# A two-helix minibinder for a phage head-tail connector protein

The target is a phage gp6-like head-tail connector protein from Lactobacillaceae. Its site is a largely helical surface where methionine, leucine and aromatic side chains lie among charged groups. The binder has 67 residues and presents two helices to this surface.

Target sequence: MEHDALFEEFKTHIEWEDSMDDSMLDRYLEMARQYVRNATGNETDQLVLMVAAILNDYRVPEKEMATALDSLTPFFIQEVYSNDTVNQSSEA

Starting binder: SEEKDKALIKLLQRRAADIYKIAMIAKKGGDSPEAQKEIKKLYEEMKEAKEEYEEDIEEAEEAEAAN

The two are predicted to dock like this:
Amino acid sequence: MEHDALFEEFKTHIEWEDSMDDSMLDRYLEMARQYVRNATGNETDQLVLMVAAILNDYRVPEKEMATALDSLTPFFIQEVYSNDTVNQSSEA
Amino acid sequence: SEEKDKALIKLLQRRAADIYKIAMIAKKGGDSPEAQKEIKKLYEEMKEAKEEYEEDIEEAEEAEAAN
Repeated sequence: MEHDALFEEFKTHIEWEDSMDDSMLDRYLEMARQYVRNATGNETDQLVLMVAAILNDYRVPEKEMATALDSLTPFFIQEVYSNDTVNQSSEA
Repeated sequence: SEEKDKALIKLLQRRAADIYKIAMIAKKGGDSPEAQKEIKKLYEEMKEAKEEYEEDIEEAEEAEAAN
């Protein structure tokens, strides 16, 4: 799989080490991209990295995943506010 | 595990849809009682999705431990 700049930044963000399976990193990054796009309408790199990090961190204590994702909700709401125009009704 | 993966994908899809709707309603409807009622309903749906996910994960882990 091609590893672009965001993938390398993801490794840095999670302090990745050679013992980790990088095939899971691709999966987490793709899941994060889809989640951010669906939740905000954009693939904002910082939000993608934050979601991907949560997916990676909580793969062992997986039951706590949803609680961890809750911490990002205010940032997602800010992202939608910054990208949509309330005054134009464009188009809701 | 496949069951845990299914549960995670379901959680992500439900949360993403709810978050987008909450943000759009808040941006467009602001403080109106109708907007706040819908936002509250969506937060309740997010709570339900979270509880179902945690239940699905717990069941999957118990099944794995039983084997």

Nothing here is measured in a laboratory: the structures are predicted, and each effect is judged by a computed interface score. Each mutant is made from and compared with the parent, the best design so far, and its swaps carry forward only if it becomes the new parent. All swaps are in the binder.

## p.Asp5Met, p.Ala26Val and p.Ala60Val

Computed binding holds about level. On the first helix, Met5 gives up the aspartate's salt bridge to target Arg27 but reaches target Met31, while Val26 meets target Ile77. Position 60, on the second helix, stays off the interface. Added nonpolar contact may offset the lost charge pair.

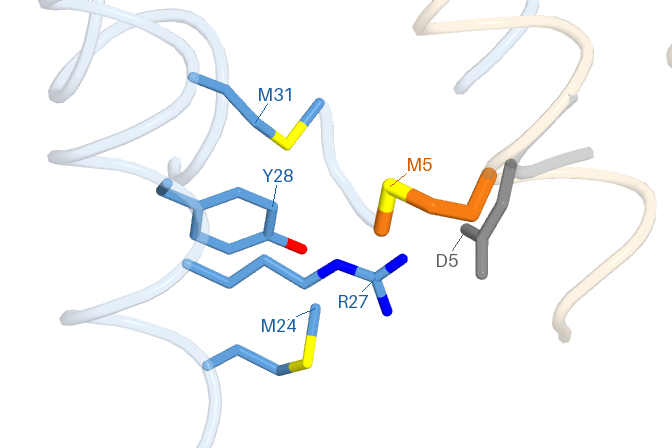
The p.Asp5Met swap, old side chain gray and new orange, with target Met24, Arg27, Tyr28 and Met31 in blue. Dashes in these pictures mark polar contacts in a single prediction; the text goes by what most predictions agree on, which may be fewer bonds.

## p.Ala16Tyr and p.Glu54Val

Predicted affinity falls. Tyr16 touches the same target residues as the alanine (Tyr35, Asn38 and Ala39), so its bulk finds no new partner. Val54 remains against target Lys63 without a complementary charge, and binder Lys50 loses its hydrogen bond to target Thr67. Either crowding or the missing charge could be responsible.

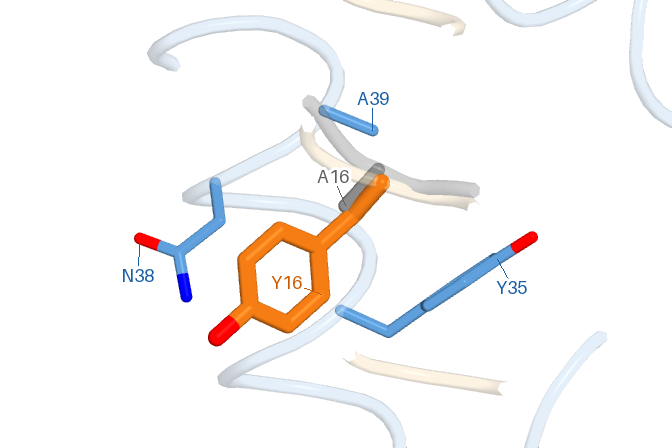
The p.Ala16Tyr swap beside target Tyr35, Asn38 and Ala39.

## p.Arg15Ala, p.Ala16Ile, p.Lys27Arg and p.Tyr43Leu

This mutant is far inferior by the score, and the model cannot place it reliably. In the parent, Arg15 lies against target Tyr35 and Leu69 and pairs with target Asp70, Lys27 hydrogen-bonds to the backbone of target Tyr81, and Tyr43 only grazes the site. Removing most of side chain 15 while enlarging its neighbour may spoil the fit, but no swap is isolated.

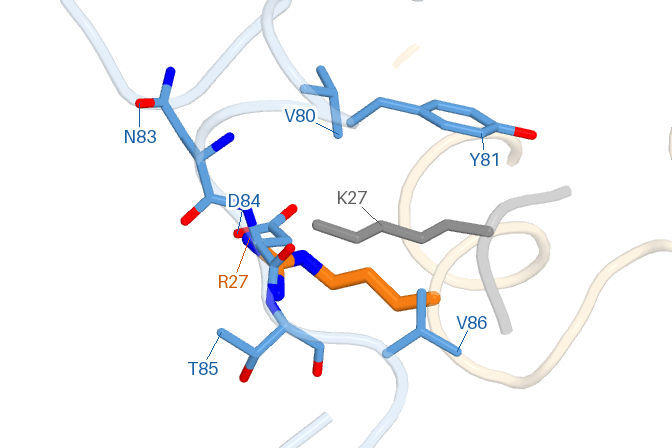
The p.Lys27Arg swap, overlaid on the parent's pose, near target Val80, Tyr81, Asp84 and Thr85.

## p.Ala26Val and p.Ala49Val

Predicted affinity rises, and this mutant becomes the parent. Where Ala26 only brushes target Tyr81, the larger valine rests on target Ile77, which binder Ile22 now also meets. Position 49 has no lasting target contact before or after. A small hydrophobic cluster is a plausible cause, although Val26 brings no net gain in the first mutant, so the accompanying swaps appear to matter.

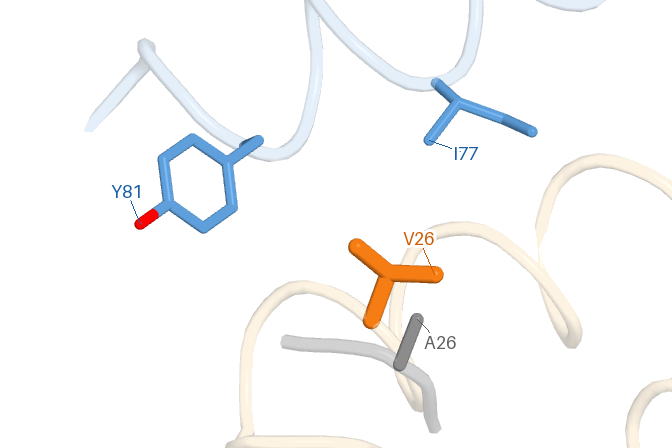
The p.Ala26Val swap with target Ile77 and Tyr81.

## p.Ala23Ser and p.Glu58Gly

The score is essentially unchanged. Ser23 keeps the alanine's contact with target Val80 but not with target Ile77, and Gly58 gives up a glancing approach to target Lys63. Neither lost contact seems to carry much weight.

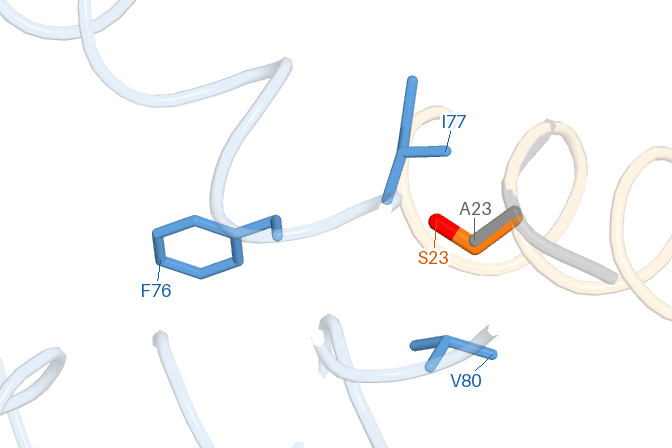
The p.Ala23Ser swap facing target Phe76, Ile77 and Val80.

## p.Tyr20Arg and p.Ala60Val

Predicted affinity stays about the same. Arg20 lies on target Ala39 and Thr40 as the tyrosine does, and adds a hydrogen bond to the backbone of target Asn38. Its long aliphatic stem may stand in for the ring. Val60 again finds no partner.

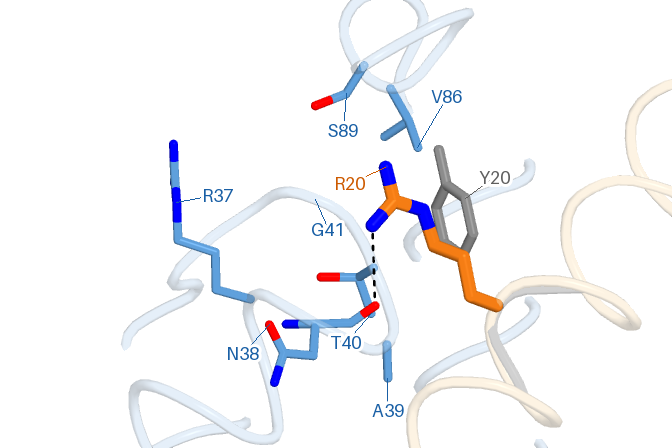
The p.Tyr20Arg swap near target Asn38, Ala39 and Thr40.

## p.Lys4His and p.Asp5Ala

Computed binding goes down. His4 meets target Val60 and Pro61 in place of the lysine's partner, target Glu62, and Ala5 cannot form the salt bridge to target Arg27. Farther along, binder Ile22 loses target Ile77. Removing two complementary charges may loosen this end of the first helix.

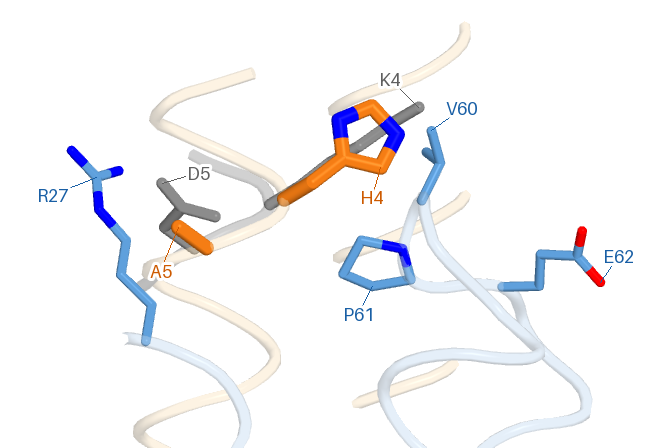
The p.Lys4His and p.Asp5Ala swaps with target Arg27, Val60, Pro61 and Glu62.

## p.Leu8Phe and p.Val26Leu

The mutant is predicted to bind much more weakly. Leu8 sits among target Met31, Leu55 and Met65, whereas phenylalanine keeps the methionines but trades Leu55 for target Glu62. Leu26 only skims target Ile77, and binder Ile22 loses that residue. Both swaps preserve hydrophobicity, which suggests a problem of shape.

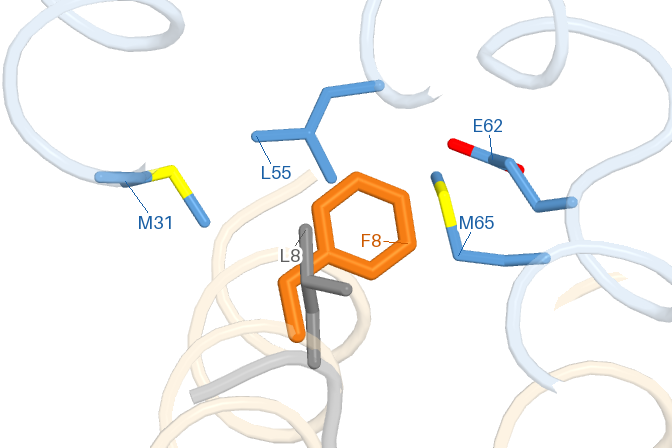
The p.Leu8Phe swap among target Met31, Leu55, Glu62 and Met65.

## p.Leu8Ile, p.Leu12Arg and p.Glu61Lys

Predicted affinity falls sharply, and no dependable complex emerges. The parent's Leu12 covers target Met31 and Tyr35, where arginine would probably bury an unpaired charge. Ile8 branches closer to the backbone than leucine and may fit the adjoining patch poorly. Glu61 has no stable target contact to lose.

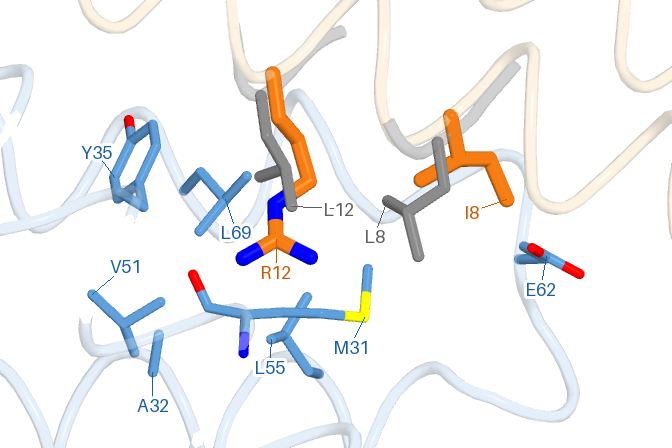
The p.Leu12Arg and p.Leu8Ile swaps, overlaid on the parent's pose, with target Met31, Tyr35, Leu55 and Leu69.

## p.Glu2Pro, p.Arg15Leu, p.Ala23Gly and p.Glu58Asp

This mutant is superior by the score and becomes the parent. Leu15 stays against target Tyr35 while shedding the arginine's hydrogen bonds and its salt bridge to target Asp70. Nearby, binder Leu12 gains target Leu69, and binder Ile19 gains target Thr73. Asp58 forms a salt bridge with target Lys63, which the glutamate scarcely reaches. Gly23 retains little contact, and Pro2 lies outside the interface.

Closer nonpolar packing, the new charge pair or both may explain the gain. Polar bonds must repay the cost of displacing water, so a residue that makes many is not necessarily indispensable.

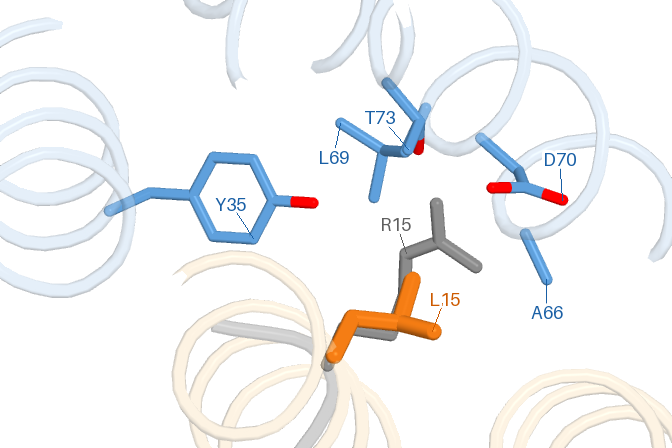
The p.Arg15Leu swap with target Tyr35, Leu69, Asp70 and Thr73.

## p.Arg14Gly, p.Lys37Ala and p.Glu51Lys

Computed binding hardly moves. None of these positions engages the target steadily with either side chain, which probably explains why they tolerate changes of charge.

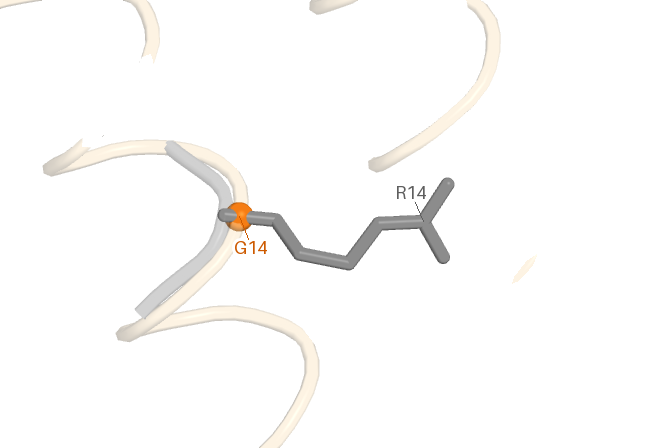
The p.Arg14Gly swap, with no target residue near enough to draw.

## p.Asp5Met, p.Leu12Met, p.Tyr43Glu and p.Asp56Gly

Computed binding goes down steeply, leaving the binder's placement uncertain. Met5 removes the charge that pairs with target Arg27, though the first mutant tolerates this swap. Met12 is more flexible than the leucine lying on target Met31, Tyr35 and Leu69. Glu43 would bring charge near target Ile77, and Gly56, away from the interface, may weaken the second helix. Any of these could contribute.

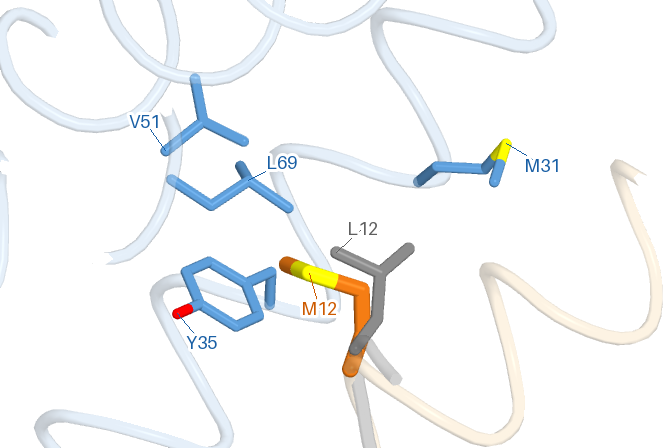
The p.Leu12Met swap, overlaid on the parent's pose, with target Met31, Tyr35, Val51 and Leu69.

## p.Lys47Ala, p.Glu59Ala and p.Glu62Ala

The mutant is predicted to bind more tightly and becomes the parent. These second-helix positions make no steady target contact before or after, so contacts do not explain the result. Alanine favors helices and may help the binder hold its shape.

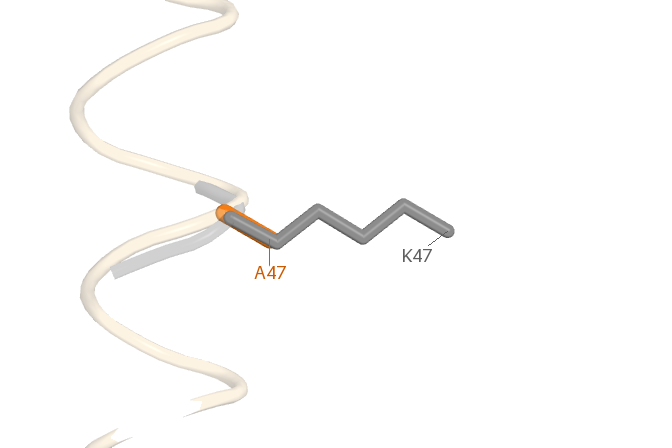
The p.Lys47Ala swap, with no target residue within drawing range.

## p.Leu8His, p.Met24Leu and p.Lys27Arg

This mutant is far inferior by the score and docks differently. His8 leaves the leucine's partners, target Met31 and Leu55, for target Phe76, Ile77 and Val80. Position 27 exchanges its hydrogen bond to the backbone of target Asn83 for bonds to target Tyr28 and the backbone of target Leu55 and Arg59. Position 24 loses its faint contact with target Val80. A polar ring at position 8 may fail to anchor the original orientation.

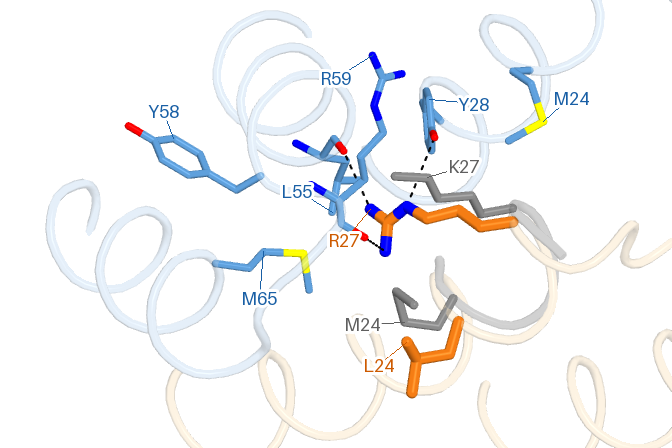
The p.Lys27Arg and p.Met24Leu swaps, with the parent overlaid on the mutant's pose, near target Tyr28, Leu55 and Arg59.

## p.Leu12Val, p.Ile19Asp and p.Asp58Glu

Predicted affinity falls a long way. The shorter Val12 keeps target Tyr35 but loses target Met31. Asp19 takes the isoleucine's place against target Ala39, Thr73 and Phe76, where a new hydrogen bond to Thr73 probably cannot pay for burying a carboxylate. Glu58 preserves the salt bridge to target Lys63 and seems a less likely cause.

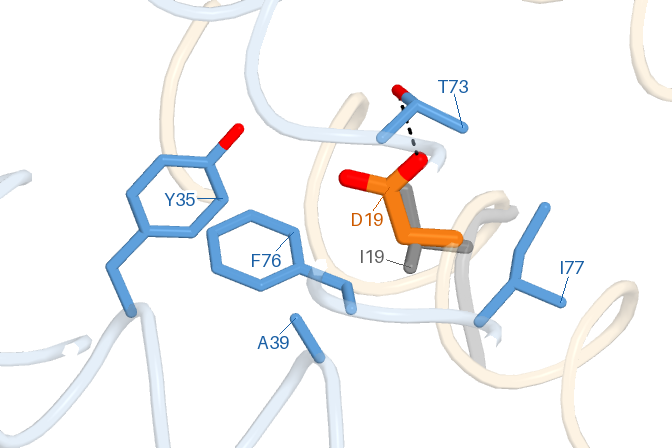
The p.Ile19Asp swap among target Ala39, Thr73 and Phe76.

## p.Leu8Val and p.Leu11Phe

The mutant is predicted to bind far more weakly, with no trustworthy docking arrangement. Val8 may be too short to span target Met31 and Leu55 as leucine does, while Phe11 may crowd target Ala66, on which Leu11 rests. The two effects cannot be separated.

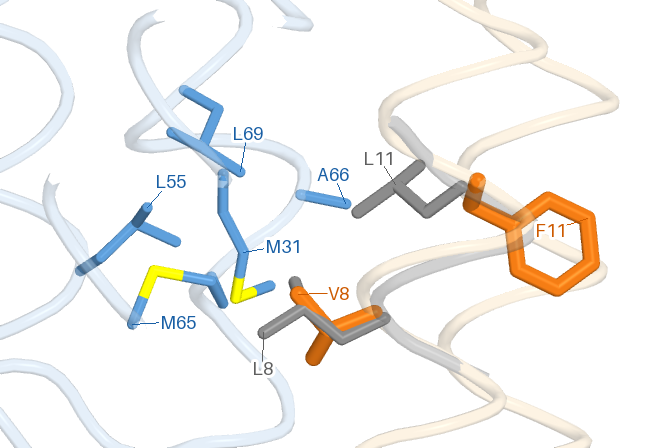
The p.Leu8Val and p.Leu11Phe swaps, overlaid on the parent's pose, with target Met31, Leu55, Met65 and Ala66.

## The resulting design

The best design is far superior to the start by the score, and its interface is confidently predicted. It carries p.Glu2Pro, p.Arg15Leu, p.Ala23Gly, p.Ala26Val, p.Lys47Ala, p.Ala49Val, p.Glu58Asp, p.Glu59Ala and p.Glu62Ala.

Final binder: SPEKDKALIKLLQRLAADIYKIGMIVKKGGDSPEAQKEIKKLYEEMAEVKEEYEEDIDAAEAAEAAN

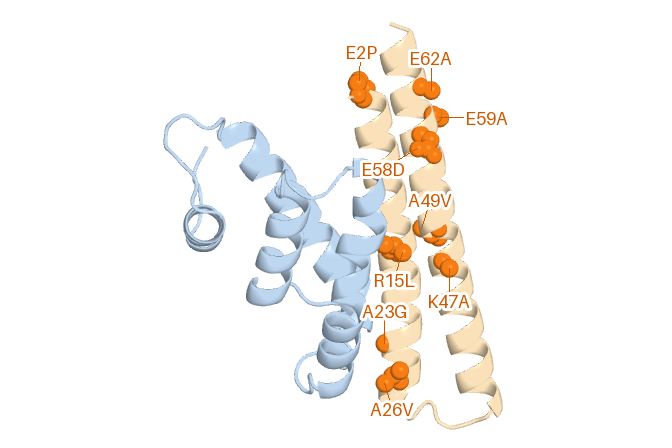
The whole final complex, target pale blue and binder pale orange, with side chains that differ from the start as orange spheres.

## What this target wants

The predictions favor an aliphatic stripe along the binder's first helix. Leu8, Leu11, Leu12 and Leu15 cover target Met31, Tyr35, Leu55 and Ala66, with a small Ala16 alongside. Binder Ile19, Ile22 and Val26 continue the stripe over target Phe76, Ile77 and Tyr81. Position 20 accepts tyrosine or arginine.

Around the stripe, they favor complementary charges: binder Lys4, Asp5, Lys50 and Asp58 pair with target Glu62, Arg27, Asp70 and Lys63, respectively. Binder Tyr53, never varied, hydrogen-bonds to the backbone of target Glu62. Away from the site, alanines at binder positions 47, 59 and 62 are favored as a group.

The changes to avoid appear to be replacing Leu8 or Leu12, adding bulk at position 16, putting charge at 12 or 19, and removing the charges at 4 and 5 together. Every mutant with such a change has lower predicted affinity, although each carries several swaps, so blame on any one position remains an inference.